# Mutating a minibinder against Defense protein 3

The target was Defense protein 3 from Lonomia obliqua.

Target sequence: DAHGAVTLNTDGTSGAVVKVPIAGSDKNIVSAIGSVDLTDRLKVGAATAGLAIDNVNGHGASITDTHIPGFGDKLTAAGKINLIHNDNHDLTANAFATRNMPSIPLVPDFNTVGGGIDYMFKDKIGASASVAHTDLINRNDYSLGGKLNLFKTPDTSVDFNAGWKKFDTPVINSNWEPNFGFSLSKYF

Starting binder sequence: MALSEAERDRILILVFLLARRHGIDDPADIREVYELSKDALEAYFARNGPGSSSRDLLDAIDRIVRRYRRRR

A model of the two together, with the target as the first chain:
Amino acid sequence: DAHGAVTLNTDGTSGAVVKVPIAGSDKNIVSAIGSVDLTDRLKVGAATAGLAIDNVNGHGASITDTHIPGFGDKLTAAGKINLIHNDNHDLTANAFATRNMPSIPLVPDFNTVGGGIDYMFKDKIGASASVAHTDLINRNDYSLGGKLNLFKTPDTSVDFNAGWKKFDTPVINSNWEPNFGFSLSKYF
Amino acid sequence: MALSEAERDRILILVFLLARRHGIDDPADIREVYELSKDALEAYFARNGPGSSSRDLLDAIDRIVRRYRRRR
Repeated sequence: DAHGAVTLNTDGTSGAVVKVPIAGSDKNIVSAIGSVDLTDRLKVGAATAGLAIDNVNGHGASITDTHIPGFGDKLTAAGKINLIHNDNHDLTANAFATRNMPSIPLVPDFNTVGGGIDYMFKDKIGASASVAHTDLINRNDYSLGGKLNLFKTPDTSVDFNAGWKKFDTPVINSNWEPNFGFSLSKYF
Repeated sequence: MALSEAERDRILILVFLLARRHGIDDPADIREVYELSKDALEAYFARNGPGSSSRDLLDAIDRIVRRYRRRR
């Protein structure tokens, strides 16, 4: 089942994603993924393409390439496992590894690894947390997220998203920085 | 006009590499170079956007690092 979403954030950034099944069985669906993120000036900030496989029990894996103008490309392999799925609770763990391939002079390729958890209560209220480590500058990234489903029909949803992110390196530690947005999703 | 996360990340990486290239290894000094670079480059990114030339960015930060080195 194909779906797409558009997100608008309070900082003026936006994005769109589509995921389209291209092959499948009773247990597993392979999909093509594409997305674009726009800056607050409506320029491309990132563009992603890739493939995903999703299991009927909520497990999955993907491989994607993300192009970032001015930086280069990132190749990511990711996986997820659905740990709890019942009438009230959905808990998923994920992990990823990324090869960063900058097109910036003097900057070598470098790796990021990370993982996180995602939780939904009755498809209504969600929470997430994640961490990542980037080896080039010994950087750790931390993310917390919240989601509230505002509207849902069989083929459409509208959600409010809140996020907080920080990073640490040996020389610079950021504050927690918030970001808020709304997503409109359509399922076909 | 605030720098985006992607712009700050590019500046941080370049400051790390260029500072060490010029013999600046003290974390406090690298942090100061980073803050100076963010300040100096806000107008550049506002004018040129996220797809800005990486060579221009590298040259600008290299000048900042060399100036900082001389100050010490």

All structures and binding outcomes here were predicted by computer, not measured.

## Design 1

Due to Arg8 to Tyr and Arg31 to Ile, the predicted interaction was severely undermined. In the parent sequence (the best binder so far), Arg8 on helix 1 formed a salt bridge with target Glu177, and Arg31 on helix 2 lay against target Ile172. The mutations removed both positive charges, but the variant could not be placed reliably, so the cause stayed unclear.

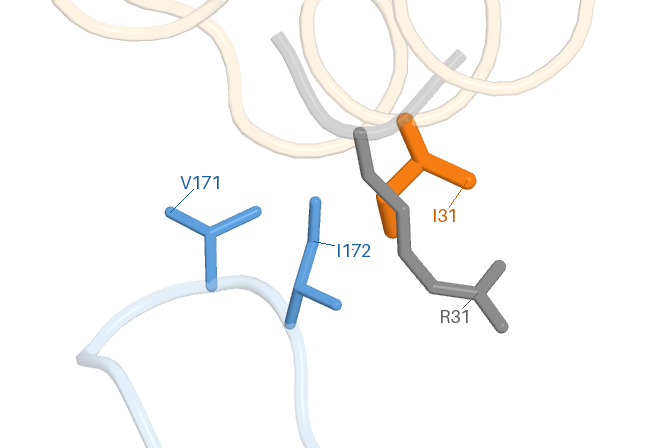
Arg31 to Ile, with the old side chain in gray, the new one in orange, and target Val171 and Ile172 in blue. Throughout, dashed lines are the polar contacts of just the one model drawn; a bond that most other predictions lack is treated as absent in the text.

## Design 2

When Pro27 to Trp and Ser52 to His were made, predicted binding went down. Pro27 on helix 2 had touched target Val171, and the larger Trp also reached Pro170. Loop residue 52 lost its faint contact with target Gly70, while binder Arg10 let go of target Gly70 and Phe71. Extra packing in one place apparently failed to offset losses elsewhere.

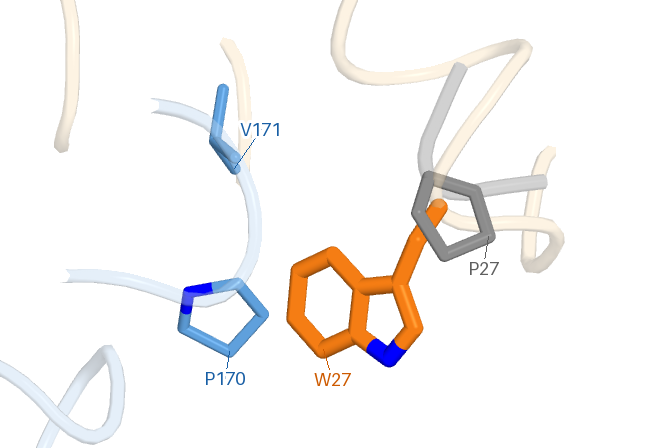
Pro27 to Trp, beside target Pro170 and Val171.

## Design 3

In silico, Leu17 to Glu with Pro27 to Glu was expected to lower affinity sharply. Leu17 on helix 1 had rested on target Val107, and Pro27 on target Val171. No dependable bound structure emerged. Placing carboxylates against nonpolar side chains plausibly carried a desolvation cost, though neither mutation was tested alone.

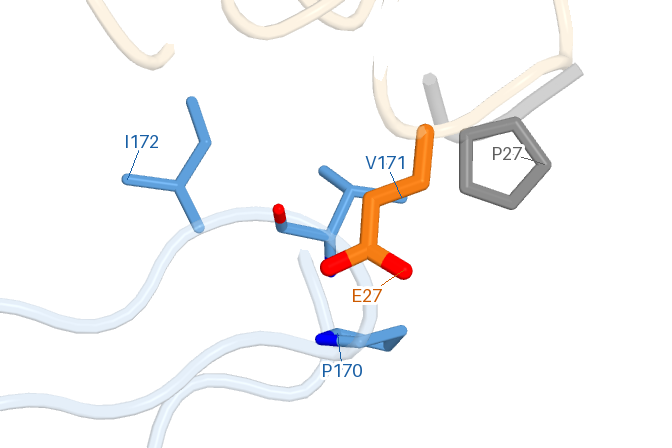
Pro27 to Glu, with target Pro170, Val171 and Ile172.

## Design 4

The modelled interaction between the target and the Arg10 to Phe, Ile30 to Ala variant suffered badly. Arg10 on helix 1 had hydrogen-bonded to the backbone of target Gly70 and lain against Phe71 and Ile104. Ile30 on helix 2 had met target Val171. Without a trustworthy complex, the loss could not be assigned to either mutation.

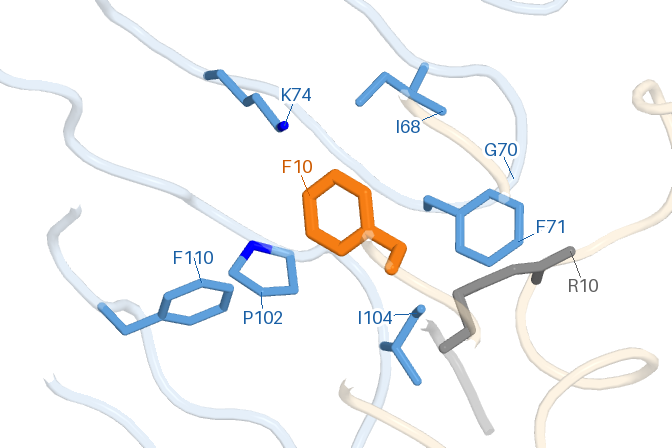
Arg10 to Phe, among target residues including Gly70, Phe71, Pro102 and Ile104.

## Design 5

Pro50 to Leu with Gly51 to Phe probably impaired binding, according to the prediction. In this binder loop, Pro50 had contacted target Thr39, and Gly51 had grazed target Pro69 and Gly70. Neither larger side chain found a lasting partner, and binder Glu5 lost its salt bridge to target Lys165. The added bulk may have disturbed the loop without burying useful surface.

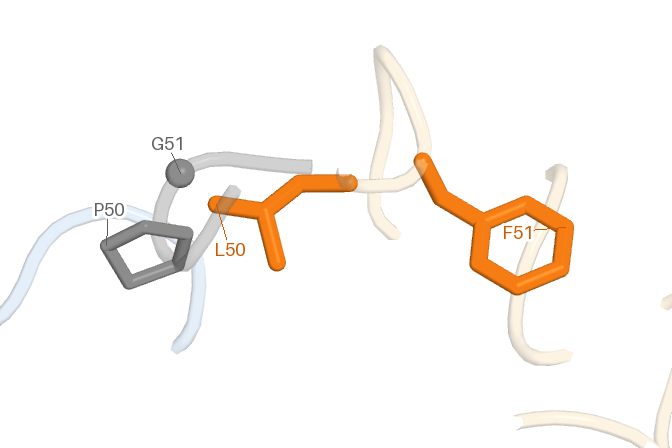
Pro50 to Leu and Gly51 to Phe, with the old binder overlaid on the new pose and no target residue near enough to draw.

## Design 6

Due to Gly49 to Trp, the computed interaction was undermined. Neither residue held a stable target contact from this loop position. Binder Asn48 gained target Lys43, but Pro50 left target Thr39 and Ile13 left target Phe110. The effect was presumably indirect, since glycine allows backbone shapes that tryptophan disfavors.

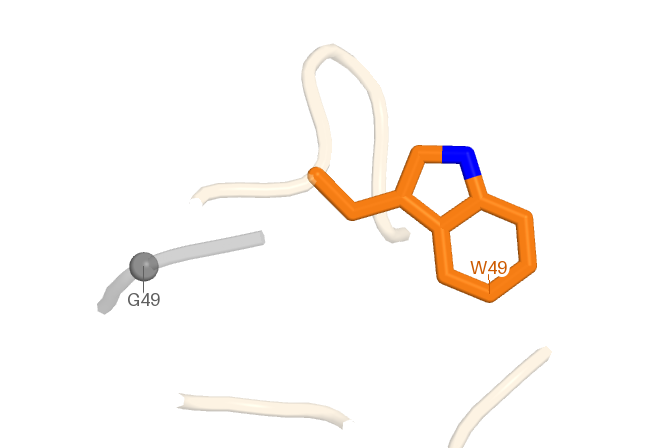
Gly49 to Trp, with the old binder superimposed on the new pose and no target residue within drawing range.

## Design 7

When Tyr44 to Trp and Leu58 to Phe were introduced, predicted binding stayed roughly put, and the parent sequence was kept. Position 44 on helix 2 had no consistent target partner before or after. On helix 3, Phe58 covered target Pro105 and Leu106 just as Leu had, so the larger side chains reached nothing new.

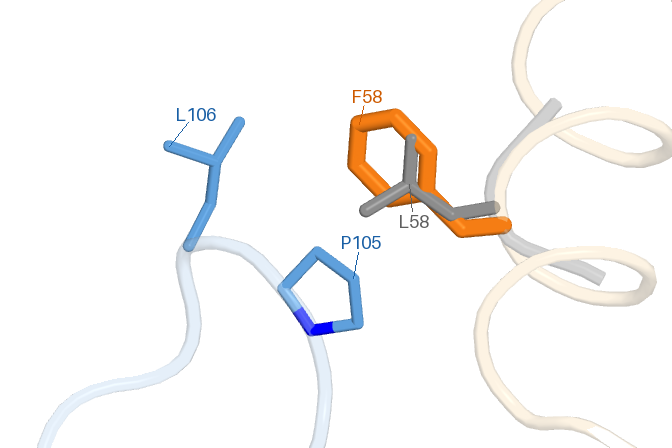
Leu58 to Phe, next to target Pro105 and Leu106.

## Design 8

In silico, Leu12 to Met with Pro50 to Gly was expected to leave affinity about the same, and neither was retained. Met12 on helix 1 kept target Ile137 and Phe167 and added Ile172, preserving a hydrophobic match. Residue 50 exchanged target Thr39 for a light brush with Pro69 and Gly70. Binder Arg8 lost its salt bridge to target Glu177, suggesting that this pairing was not essential.

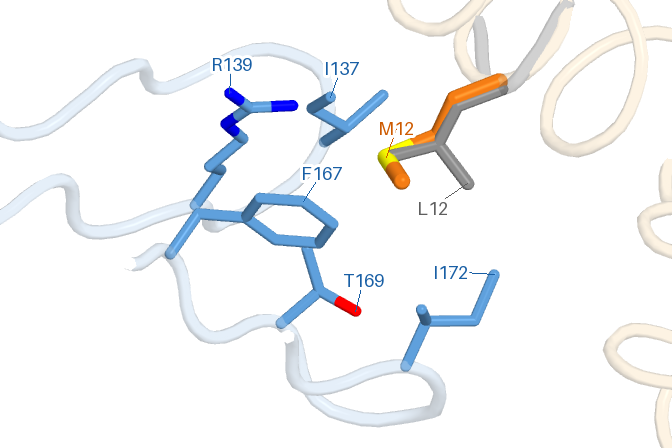
Leu12 to Met, near target Ile137, Phe167 and Ile172.

## Design 9

The predicted interaction between the target and the Ala6 to Pro, Phe16 to Ile variant benefited. Both positions lay on helix 1. Ala6 had lacked a steady partner, whereas Pro6 lightly touched target Gly45 and Ile68, sitting near the helix start, where proline is often tolerated. Ile16 kept target Ile137 and added Val171, perhaps fitting these aliphatic residues better than a flat ring. Either mutation could have supplied the gain, and both entered the parent sequence.

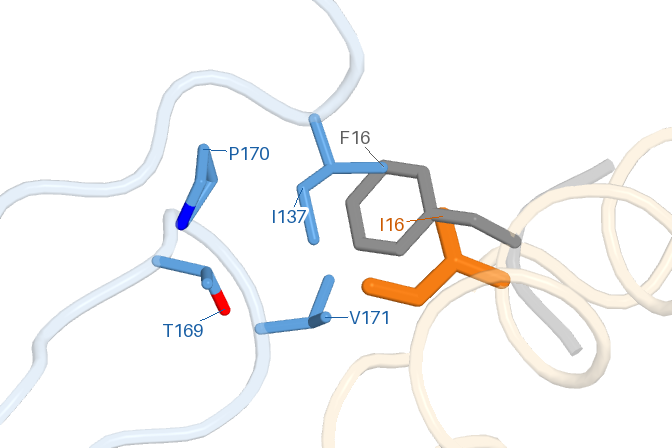
Phe16 to Ile, with target Ile137, Thr169, Pro170 and Val171.

## Design 10

Arg10 to Phe with Ser54 to Ala probably improved predicted binding slightly, and both were carried forward. Phe10 gave up the hydrogen bond to target Gly70 but nestled against Phe71 and Pro102, rings that suit an aromatic partner. On helix 3, Ser54 had bonded to the backbone of target Gly70 and touched Ile104. Ala54 bonded to Gly70 through its own backbone, kept Ile104 and added Phe71.

Phe10 had also appeared in design 4, so that loss more likely reflected Ile30 to Ala or the different surrounding sequence.

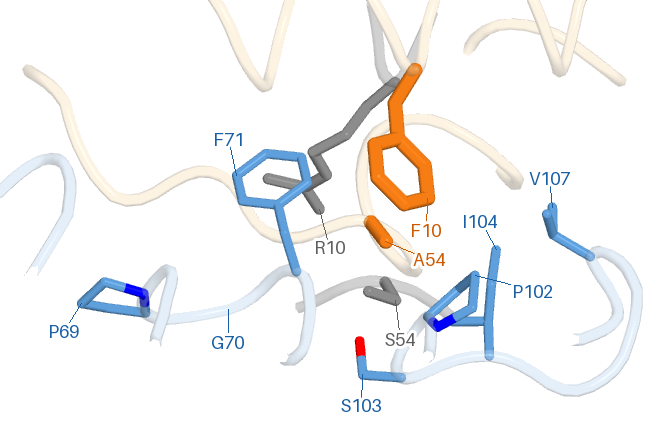
Arg10 to Phe and Ser54 to Ala, around target Gly70, Phe71, Pro102 and Ile104.

## Design 11

Due to Phe10 to Met and Ala54 to Leu, the modelled interaction was weakened. Met10 retained target Phe71 but traded Pro102 for Ile104. Leu54 kept only target Ile104, losing Phe71 and the backbone hydrogen bond with Gly70, and binder Ser53 also left Gly70. Leucine may have propped the two backbones apart, although removing the ring at position 10 could have contributed.

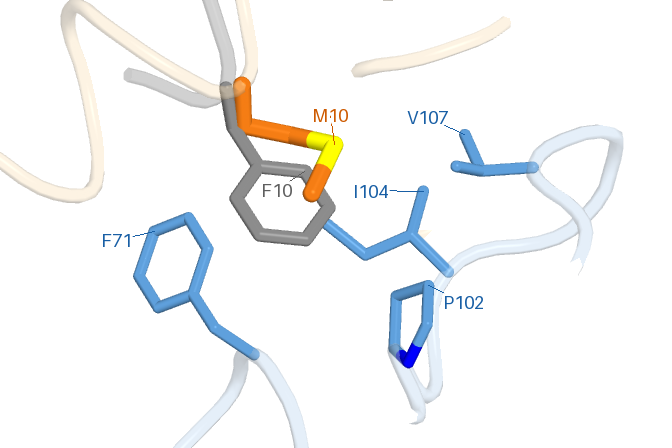
Phe10 to Met, with target Phe71, Pro102, Ile104 and Val107.

## Design 12

When Leu12 to Gln and Leu58 to Met were made, predicted binding fell steeply, leaving no credible bound arrangement. Leu12 had sat among target Ile137, Arg139, Phe167 and Ile172, while Leu58 had touched target Ile104. Earlier designs had tolerated nonpolar replacements at both positions, so a polar amide in this largely hydrophobic cluster was the likelier, though unproven, cause.

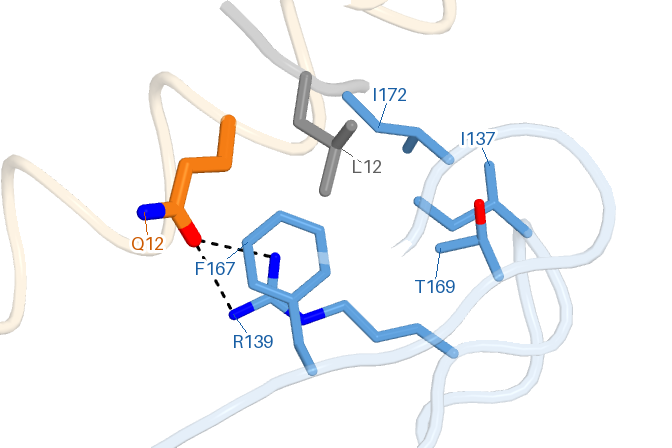
Leu12 to Gln, amid target Ile137, Arg139, Phe167 and Ile172.

## Design 13

In silico, Met1 to Glu was expected to lower affinity. At the binder's N-terminus, Met1 had leaned on target Arg41. Glu1 kept that contact and added a salt bridge, but also approached the negative charge of target Asp40. Binder Leu12 lost target Arg139, and Leu58 lost target Ile104. Repulsion and looser packing may have outweighed the new ion pair.

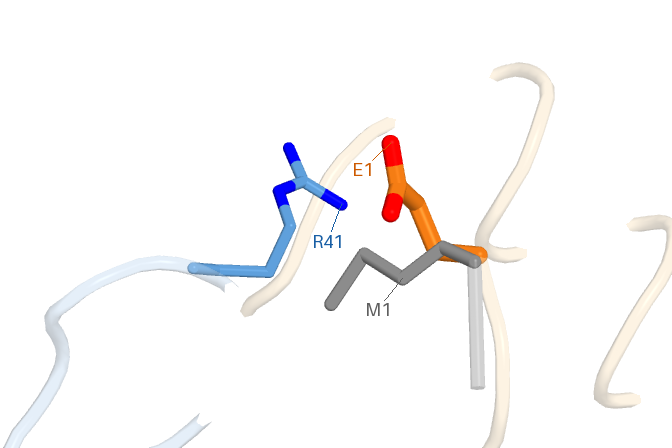
Met1 to Glu, beside target Arg41.

## Design 14

The computed interaction between the target and the Pro6 to Ser, Pro27 to Glu variant suffered. Pro6 had by now settled against target Ile68 and Phe71, but Ser6 reached only Ile68. Glu27 still touched target Val171, putting a charged residue beside a nonpolar one, as in design 3. Binder Ala54 also lost its backbone bond with target Gly70. Either polar replacement might have been responsible.

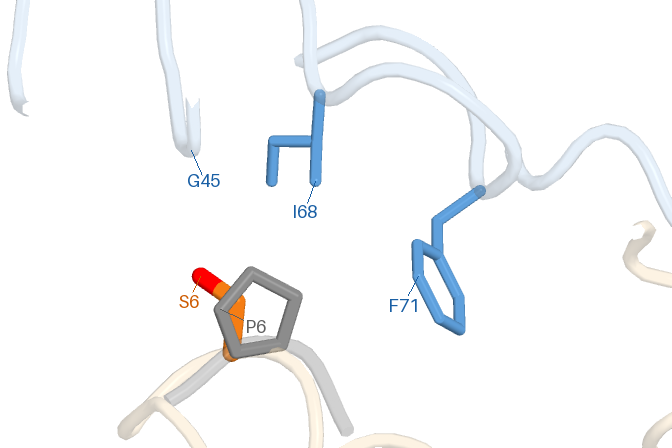
Pro6 to Ser, with target Gly45, Ile68 and Phe71.

## Design 15

Ala54 to Gly probably improved binding, by prediction, and joined the parent sequence. Gly54 lost the packing against target Phe71 and Ile104 yet preserved the backbone hydrogen bond with Gly70, while binder Leu58 gained target Pro105. Because this mutation came alone, the gain belonged to it. Removing the methyl group may have eased the approach of the backbones, though the contacts did not fully explain the result.

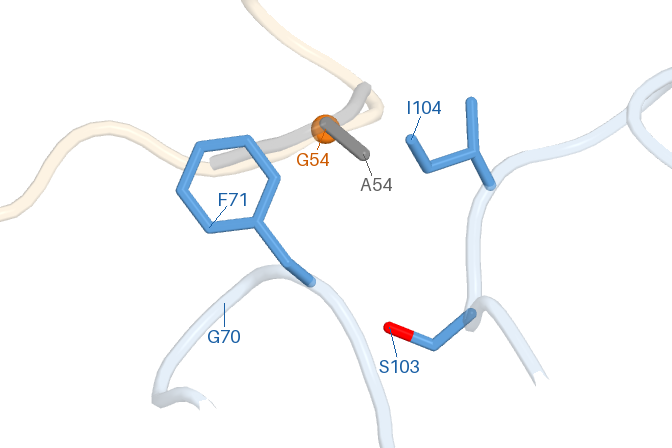
Ala54 to Gly, with target Gly70, Phe71, Ser103 and Ile104.

## What the predictions favored

Design 15 was the best overall, with far better predicted binding than the start. It carried Ala6 to Pro, Arg10 to Phe, Phe16 to Ile and Ser54 to Gly.

Final binder sequence: MALSEPERDFILILVILLARRHGIDDPADIREVYELSKDALEAYFARNGPGSSGRDLLDAIDRIVRRYRRRR

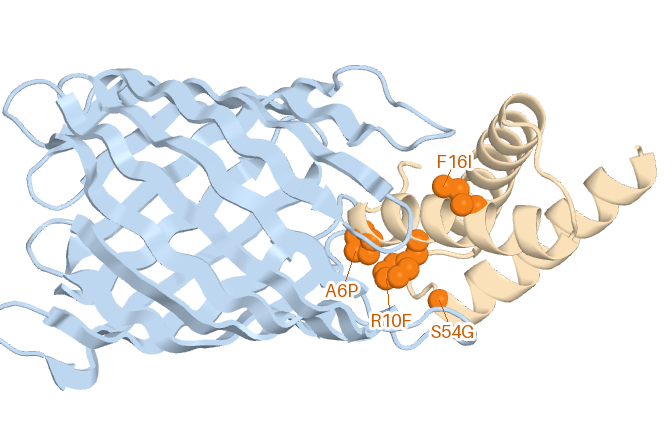
The whole final complex, with the target in pale blue, the binder in pale orange and the side chains that differ from the start as orange spheres.

The predictions favored a mostly nonpolar face on helix 1 spanning two hydrophobic regions of the target. At one, binder Pro6 met target Ile68 and Phe71, and the aromatic Phe10 met target Phe71, Pro102, Ile104 and Phe110. At the other, the aliphatic binder residues Leu12 and Ile16 covered target Ile137, Phe167, Val171 and Ile172, supported by Pro27, Ile30, Arg31 and Tyr34 from helix 2. Binder Ile13 linked the regions, and Asp9 supplied a negative charge for target Arg139.

On helix 3, the predictions favored a minimal residue at position 54, with glycine the best of those tried, bonded backbone to backbone with target Gly70. A hydrophobic side chain at position 58 suited target Ile104 and Pro105.

They disfavored bulky residues in the binder loop at positions 49 to 51 and an acidic first residue near target Asp40. Designs with polar or charged replacements at binder positions 6, 12, 17 or 27, alanine at 30 or leucine at 54 also fared worse, although those warnings rested on paired mutations.